# A two-helix minibinder against a Flavonifractor threonine-tRNA ligase

Target, threonine-tRNA ligase from Flavonifractor (possibly a single domain): MVFGSIERFIGVITEHFAGAFPTWLSPVQVKILTITERADEYAKKVAAALNAQGFRVELDLRNEKIGKKIREAQLEKDPYMLVLGDKEAESGQVAVRHRADGDLGVMSLDAFTAQLKELVDSRSIK

Starting binder, 64 residues: GSEEEVRRILREIFEDFEDFLEELFEKYEEARRKGSPDEKIIERMIVYVIYLMRRVRRALEELD

The two are predicted to dock like this:
Amino acid sequence: MVFGSIERFIGVITEHFAGAFPTWLSPVQVKILTITERADEYAKKVAAALNAQGFRVELDLRNEKIGKKIREAQLEKDPYMLVLGDKEAESGQVAVRHRADGDLGVMSLDAFTAQLKELVDSRSIK
Amino acid sequence: GSEEEVRRILREIFEDFEDFLEELFEKYEEARRKGSPDEKIIERMIVYVIYLMRRVRRALEELD
């Protein structure tokens, strides 16, 4: 039984990350959070596009303050959050947050998808 | 009390999942080295075990 690095790796990830697993292993890779219900249809389209490429995505369309949605996604250890308001829906862009790196700014869905795909395909620890 | 017993059981389940996850990572690495089609299946199992562990942790937090 060869366990040195694997056992140690799992133990460190569980303890140090408090269950914050790399994106490629995360049950929910992207959490999509709407600021208002006006963005719900756009959020569904974003989710469908990401799902079609094989990413694990969840929507949070609740009538709830965006700060609470972000806090709850962070507590679930979801690696990426897309914050979608009126501006994003009108422009076809996404405001990206990473659980550890914070606000990554606004970018096109295609740019985000390409970054996510590279991260997942490379088995990055992020 | 019964709440403490439920908490104890949930911690034991969480620890059992950690042990299983370790085994799955070993099998994943073996499948990857061999180029086995099992690699993808085992990866999906790992993701699902992590999902279940998060469900158990959430239940523990509700008791605290």

The binder's first helix lies against a target helix bearing Phe3, Ile6, Glu7 and Ile10. Its second helix crosses the target's Phe21 and Pro27 and reaches Glu76 and Asp78. Both helices meet the target's Trp24 and Leu25.

All structures here are predictions, and each binding outcome is calculated from them, not measured. Every variant is built on the running best and compared with it.

## The first helix and the central patch

Variant 1 makes the replacements E22I and E29F, and predicted binding is improved. Binder Glu22 sat beside the like-charged target Glu7, whereas isoleucine is neutral and just grazes target Thr14. Binder Phe29 keeps the glutamate's contact with target Ile6 and adds Phe9. Less repulsion and more nonpolar cover are both plausible causes. This becomes the running best.

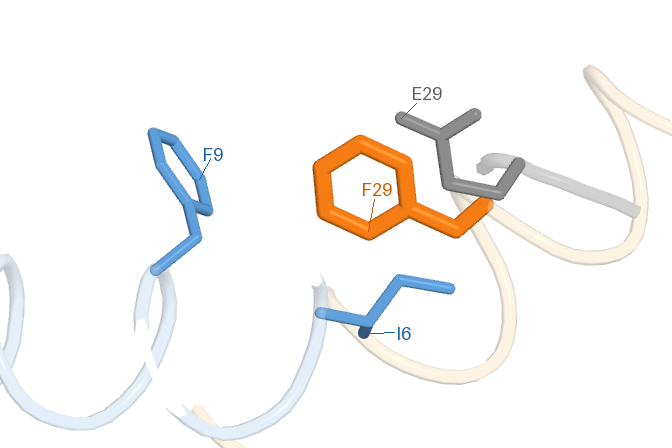
E29F beside target Ile6 and Phe9, with the old side chain gray, the new one orange and target residues blue. Dashes in these pictures mark polar contacts in a single prediction; the discussion ignores those that don't recur across predictions.

With I50V and R57Y in variant 2, the modelled interaction gets much weaker. Binder Ile50 rested on target Phe21 and Pro27, while binder Arg57 hydrogen-bonded to the target backbone at Phe17 and Ala18. The variant cannot be placed reliably, so its contacts are unknown.

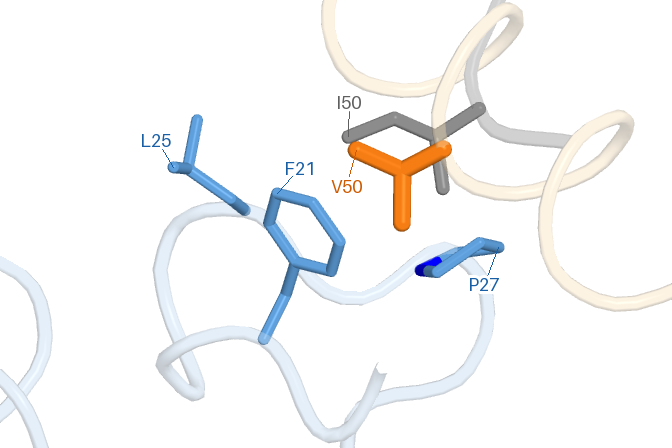
I50V with target Phe21, Leu25 and Pro27.

Variant 3, pairing E26R with I50V, is computed to be unfavorable. Binder position 26, previously without a lasting contact, gains a salt bridge to target Glu7. Binder Val50 still meets target Phe21 and Pro27, but being a carbon smaller, it may fill this nonpolar patch less well.

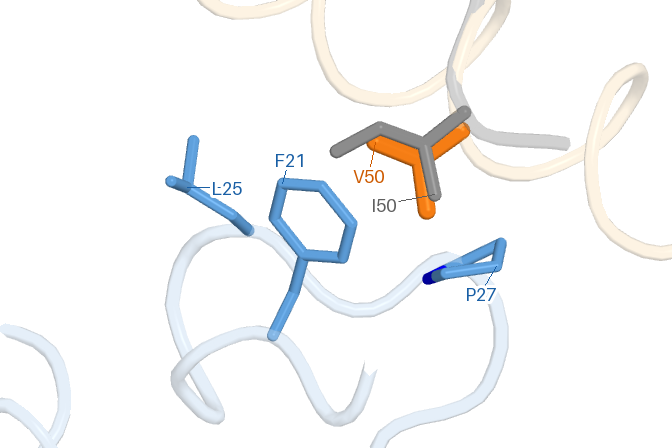
I50V against target Phe21, Leu25 and Pro27.

## Around target Trp24 and Arg123

Variant 4 combines E18L, E43Q and R44Y, and predicted binding is reduced. Binder Glu43 lay against target Trp24 and formed a salt bridge with Arg123; neutral glutamine only brushes them. Binder Leu18 keeps the contact with target Phe17, and position 44 stays unengaged. The pose also shifts, and binder Arg58 loses its salt bridge to target Glu76, so no single cause stands out.

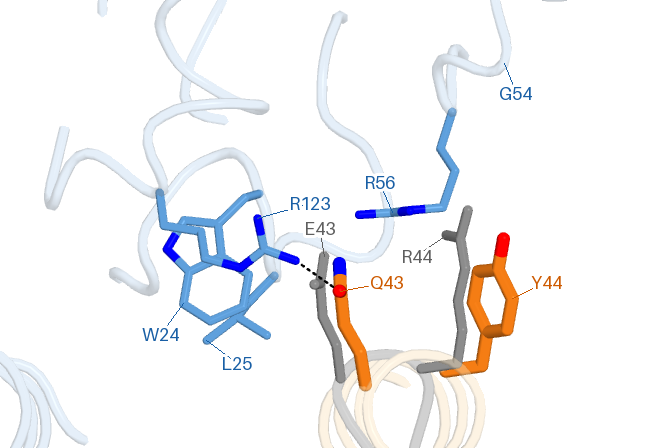
E43Q and R44Y with target Trp24, Leu25, Arg56 and Arg123.

Y28G, F29M and R54T, in variant 5, are computed to be strongly unfavorable, and no dependable complex emerges. Glycine removes the binder tyrosine that lay on target Trp24 and hydrogen-bonded to Arg123, and may also loosen the helix. The other replacements alter side chains that met target Ile6, Phe9 and Pro27.

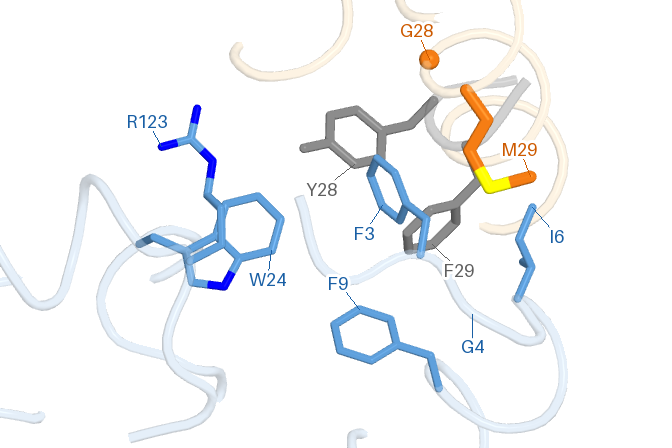
F29M and Y28G with target Ile6, Phe9, Trp24 and Arg123.

Variant 6 carries I22M, E43D and V47M, and predicted binding is sharply reduced, with the binder's placement uncertain. Binder Ile22 had little contact to lose. The shorter Asp43 may fall short of target Arg123, and methionine may crowd the space where binder Val47 met target Leu25 and Arg56.

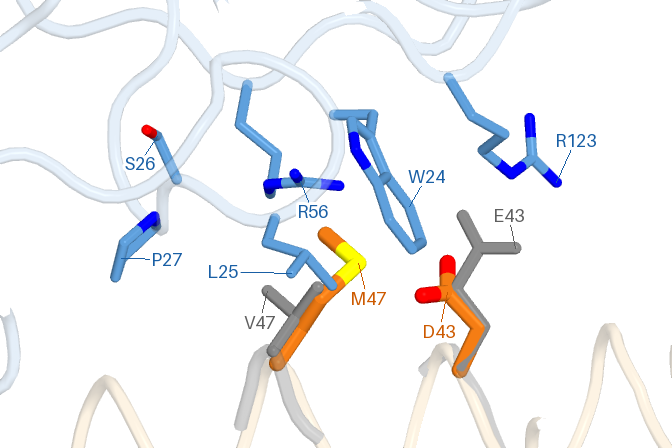
V47M and E43D, laid onto the earlier pose, with target Trp24, Leu25, Arg56 and Arg123.

## The second helix and the rim

For R57Y with E61R, variant 7, predicted binding is essentially unchanged. Binder Tyr57 gives up the arginine's hydrogen bonds to the target backbone at Phe17 and Ala18 and finds no stable partner. Binder Arg61 just reaches target Leu75, and Arg54 gains a hydrogen bond to the backbone of target Lys77. Gains and losses may cancel, and the running best stands.

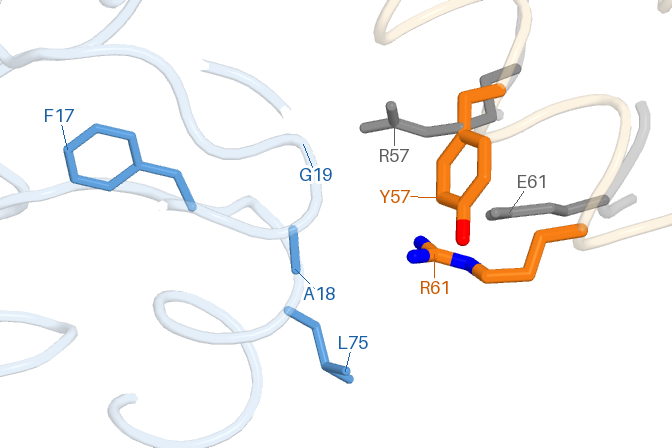
R57Y and E61R with target Phe17, Ala18, Gly19 and Leu75.

Variant 8 brings I22V, F25Y, E39N and V47A, and the modelled interaction gets far weaker, leaving no trustworthy pose. Binder Ile22 and Glu39 were marginal contacts, but Phe25 lay against target Phe9, Ile13 and Leu25, and Val47 against target Leu25 and Arg56. An added hydroxyl at 25 or a gap at 47 could each disturb that packing.

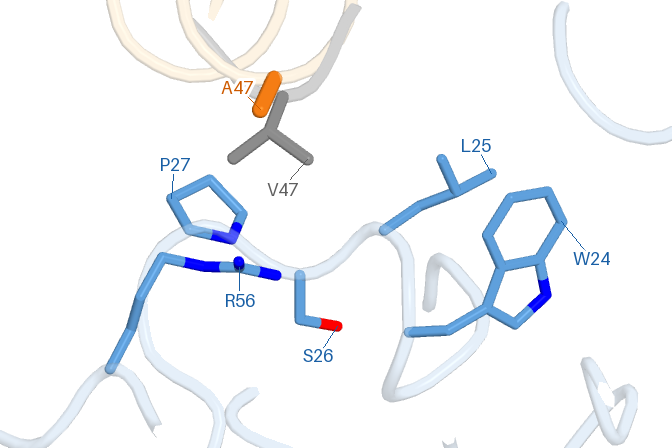
V47A, laid onto the earlier pose, with target Leu25, Pro27 and Arg56.

Variant 9, D16G with E61R, is computed to be favorable. Binder Glu61 had no regular partner, whereas arginine lies along target Leu75 and forms a salt bridge with Glu76. Binder Arg54 also gains a salt bridge to target Glu58, although contacts with target Phe17 and Ala18 lapse. Binder position 16 stays off the interface. Positive charge seems to suit this acidic edge, though E61R brought no net gain alongside R57Y. Both replacements are kept.

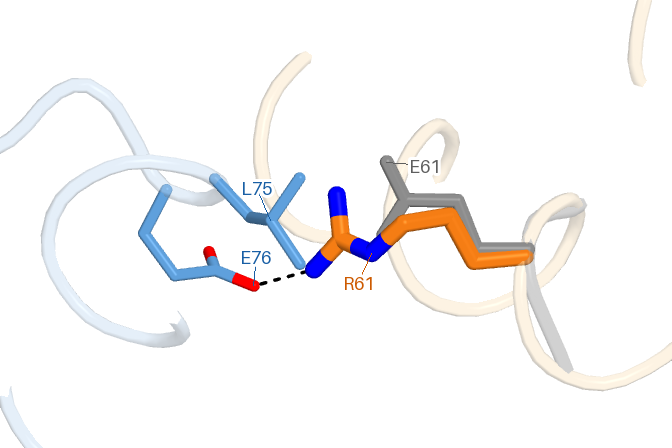
E61R with target Leu75 and Glu76, the old binder laid onto the new pose.

In variant 10, F14L, E18K and K40A make the modelled interaction stronger. None of these binder positions holds a consistent target contact before or after, so contacts do not explain the gain. All three are carried forward.

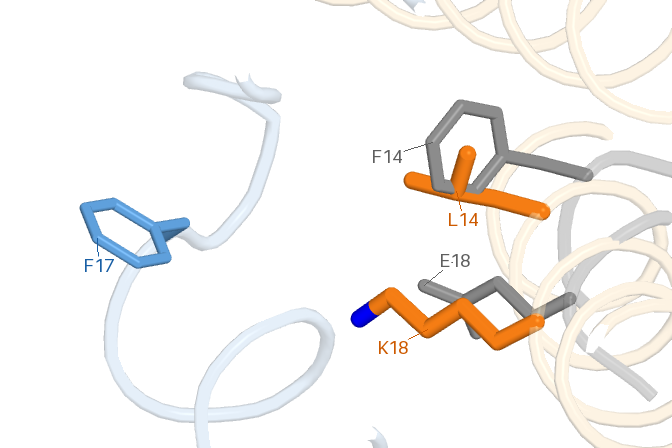
E18K and F14L with target Phe17.

Variant 11 introduces F25Y and E26R, and predicted binding stays about the same. Binder Tyr25 loses the phenylalanine's contacts with target Phe9, Ile13 and Leu25, Arg26 loses a faint touch on target Ile10, and binder Phe29 leaves target Ile6. Why these losses cost so little is unclear. Neither replacement is kept.

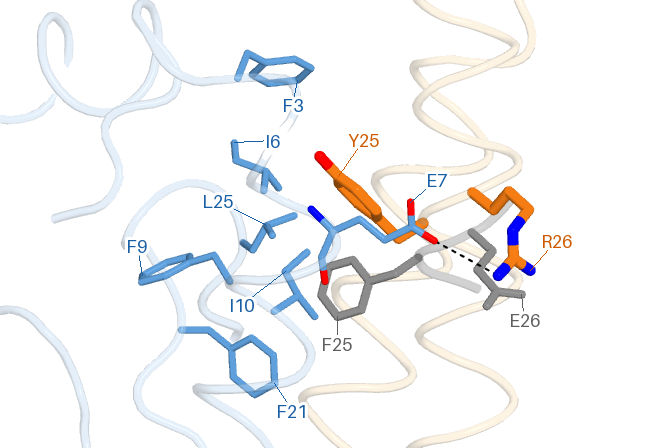
F25Y and E26R with target Phe3, Ile6, Phe9, Ile10 and Leu25.

## Target Pro27 and the neighboring loops

Variant 12 joins E43F, I50V and R57Y, and predicted binding is greatly reduced. The pose shifts. Binder Phe43 stays on target Trp24 but cannot keep the salt bridge to Arg123, and Val50 retains target Phe21 and Pro27 while losing Leu25. Binder Tyr57 settles on target Ala18 and Gly19 and hydrogen-bonds to the Thr14 backbone. Meanwhile binder Tyr28 leaves target Trp24, and Phe25 leaves target Phe9 and Ile13. New contacts at the rim apparently cannot offset thinner central packing.

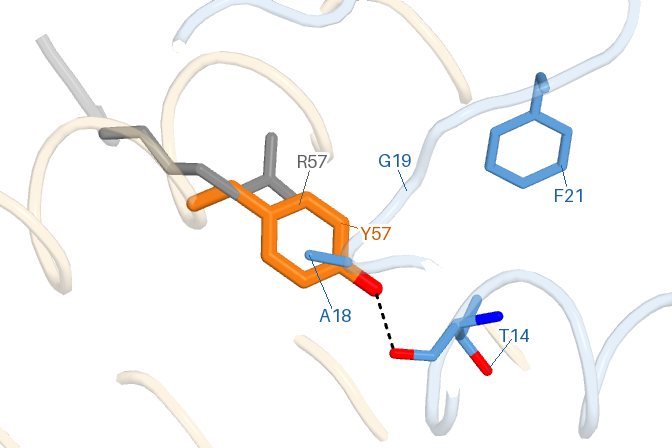
R57Y with target Thr14, Ala18, Gly19 and Phe21.

E43D, I50A, R57E and R58H make up variant 13, which is computed to be very unfavorable and has no credible placement. Alanine removes most of the binder side chain that covered target Phe21, Leu25 and Pro27. The replacements at 43 and 58 endanger salt bridges to target Arg123 and Glu76, and Glu57 reverses a charge near target Ala18. Any of these could contribute.

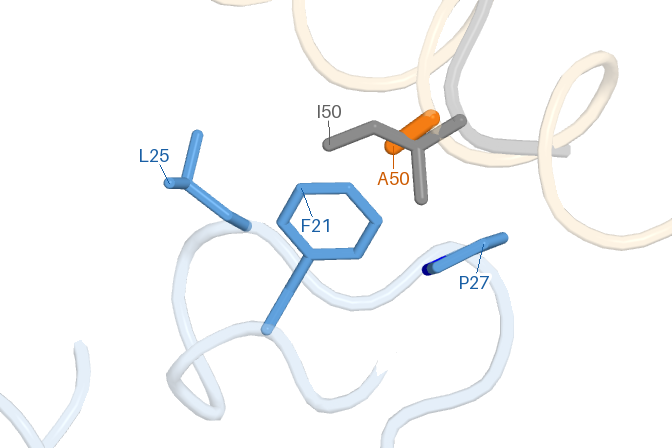
I50A with target Phe21, Leu25 and Pro27.

With V47K, I50P and R54K in variant 14, the modelled interaction gets much weaker, and the pose is unresolved. Lysine puts a charge where binder Val47 met target Leu25, Pro27 and Arg56, and proline probably distorts the helix. Binder Lys54 stays positive but lacks the forked tip with which arginine bridged target Glu58, Glu76 and Asp78.

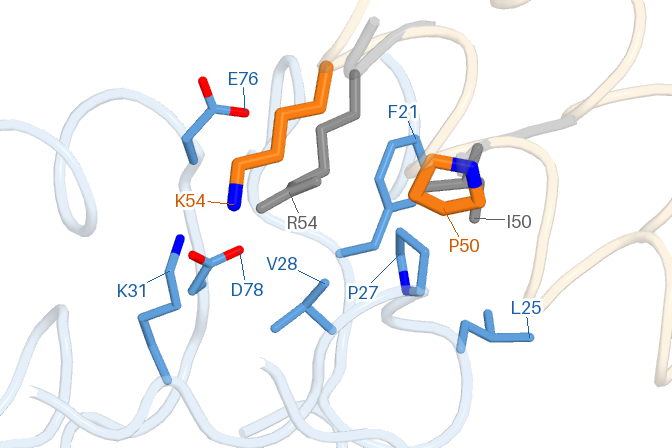
R54K and I50P, laid onto the earlier pose, with target Phe21, Pro27, Glu76 and Asp78.

Variant 15 combines E26R, E43F, I46M and R57Y, and predicted binding is improved. In a shifted pose, binder Tyr57, replacing a loosely engaged arginine, lies on target Ala18 and Gly19 and hydrogen-bonds to the backbone of Thr14 and Gly19. Binder Arg26 reaches target Phe3, and Lys18 gains a salt bridge to target Glu15. Binder Phe43 keeps target Trp24 without the Arg123 salt bridge, while Met46 holds target Leu25 more loosely than isoleucine did.

This becomes the running best. It shares E43F and R57Y with variant 12, so retaining Ile50 may be what matters, although E26R and I46M also differ.

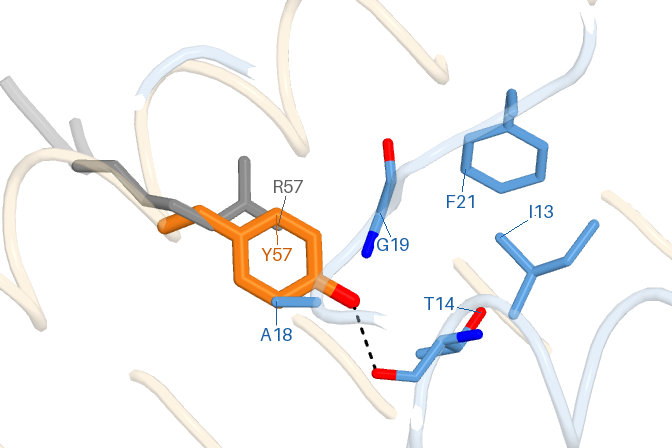
R57Y with target Ile13, Thr14, Ala18, Gly19 and Phe21.

For variant 16, with R26I, V47F and R54W, predicted binding is steeply reduced and no reliable pose is found. Binder position 26 gives up the arginine that reached target Phe3. Phenylalanine may be too bulky where binder Val47 met target Pro27 and Arg56, and Trp54 cannot form salt bridges with target Glu58, Glu76 and Asp78.

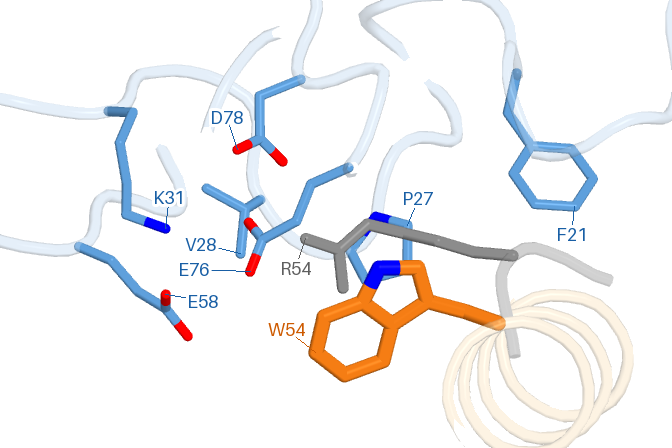
R54W with target Pro27, Lys31, Glu58, Glu76 and Asp78.

## Along the target helix

Variant 17 has E15H, K18R, F29G and Y51R, and is computed to be strongly unfavorable. Binder His15 turns a like-charge approach to target Glu15 into a hydrogen bond, and Arg18 preserves the lysine's contacts. Binder Arg51 still meets target Pro27, while Gly29 loses only light contacts with target Met1 and Ile6. Binder Arg54 no longer lies against target Glu76. These changes hardly explain so large a drop; glycine may destabilize the helix, or arginine may cover proline less well than tyrosine.

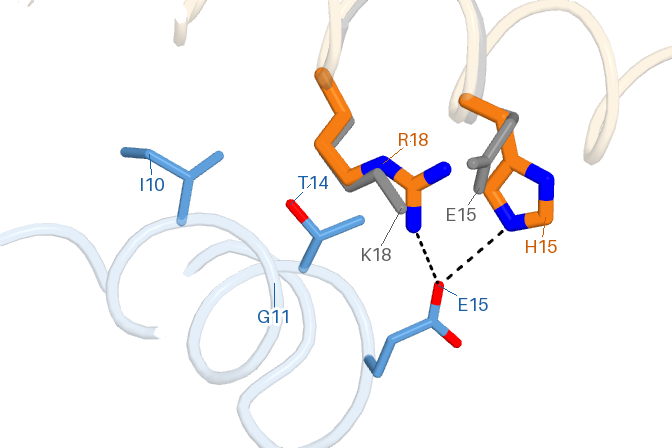
K18R and E15H with target Ile10, Gly11, Thr14 and Glu15.

## The whole interface

The overall best is variant 15: GSEEEVRRILREILEGFKDFLIELFRKYFEARRKGSPDEAIIFRMMVYVIYLMRRVYRALRELD

It carries F14L, D16G, E18K, E22I, E26R, E29F, K40A, E43F, I46M, R57Y and E61R. Its interface is confidently modelled, and predicted binding is much stronger than at the start.

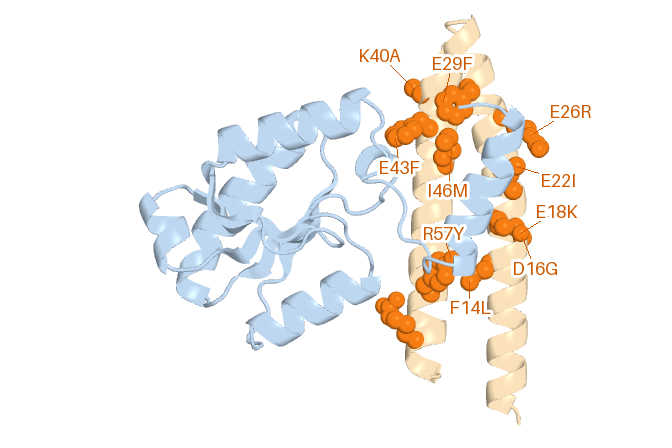
The final complex, with the target pale blue, the binder pale orange and side chains that differ from the start as orange spheres.

No replacement was tried alone, so preferences at individual positions are inferences. The predictions favor a nonpolar center, with binder Val47, Ile50 and Tyr51 over the target's Phe21, Leu25 and Pro27 patch. Aromatic rings at binder 28 and 43 meet target Trp24, while Leu21, Ile22 and Phe25 cover the target helix around Ile10.

At the edges, they favor binder arginines at 54, 58 and 61 facing the acidic cluster around target Glu76, and Lys18 facing target Glu15. Tyr57 suits the target backbone near Gly19 in some combinations only, and the salt bridge to target Arg123 appears dispensable.

They disfavor shrinking or kinking binder position 50, replacing Val47 or Arg54, aspartate at 43, and glycine at 28 or 29. Every variant with one of these changes has reduced predicted binding.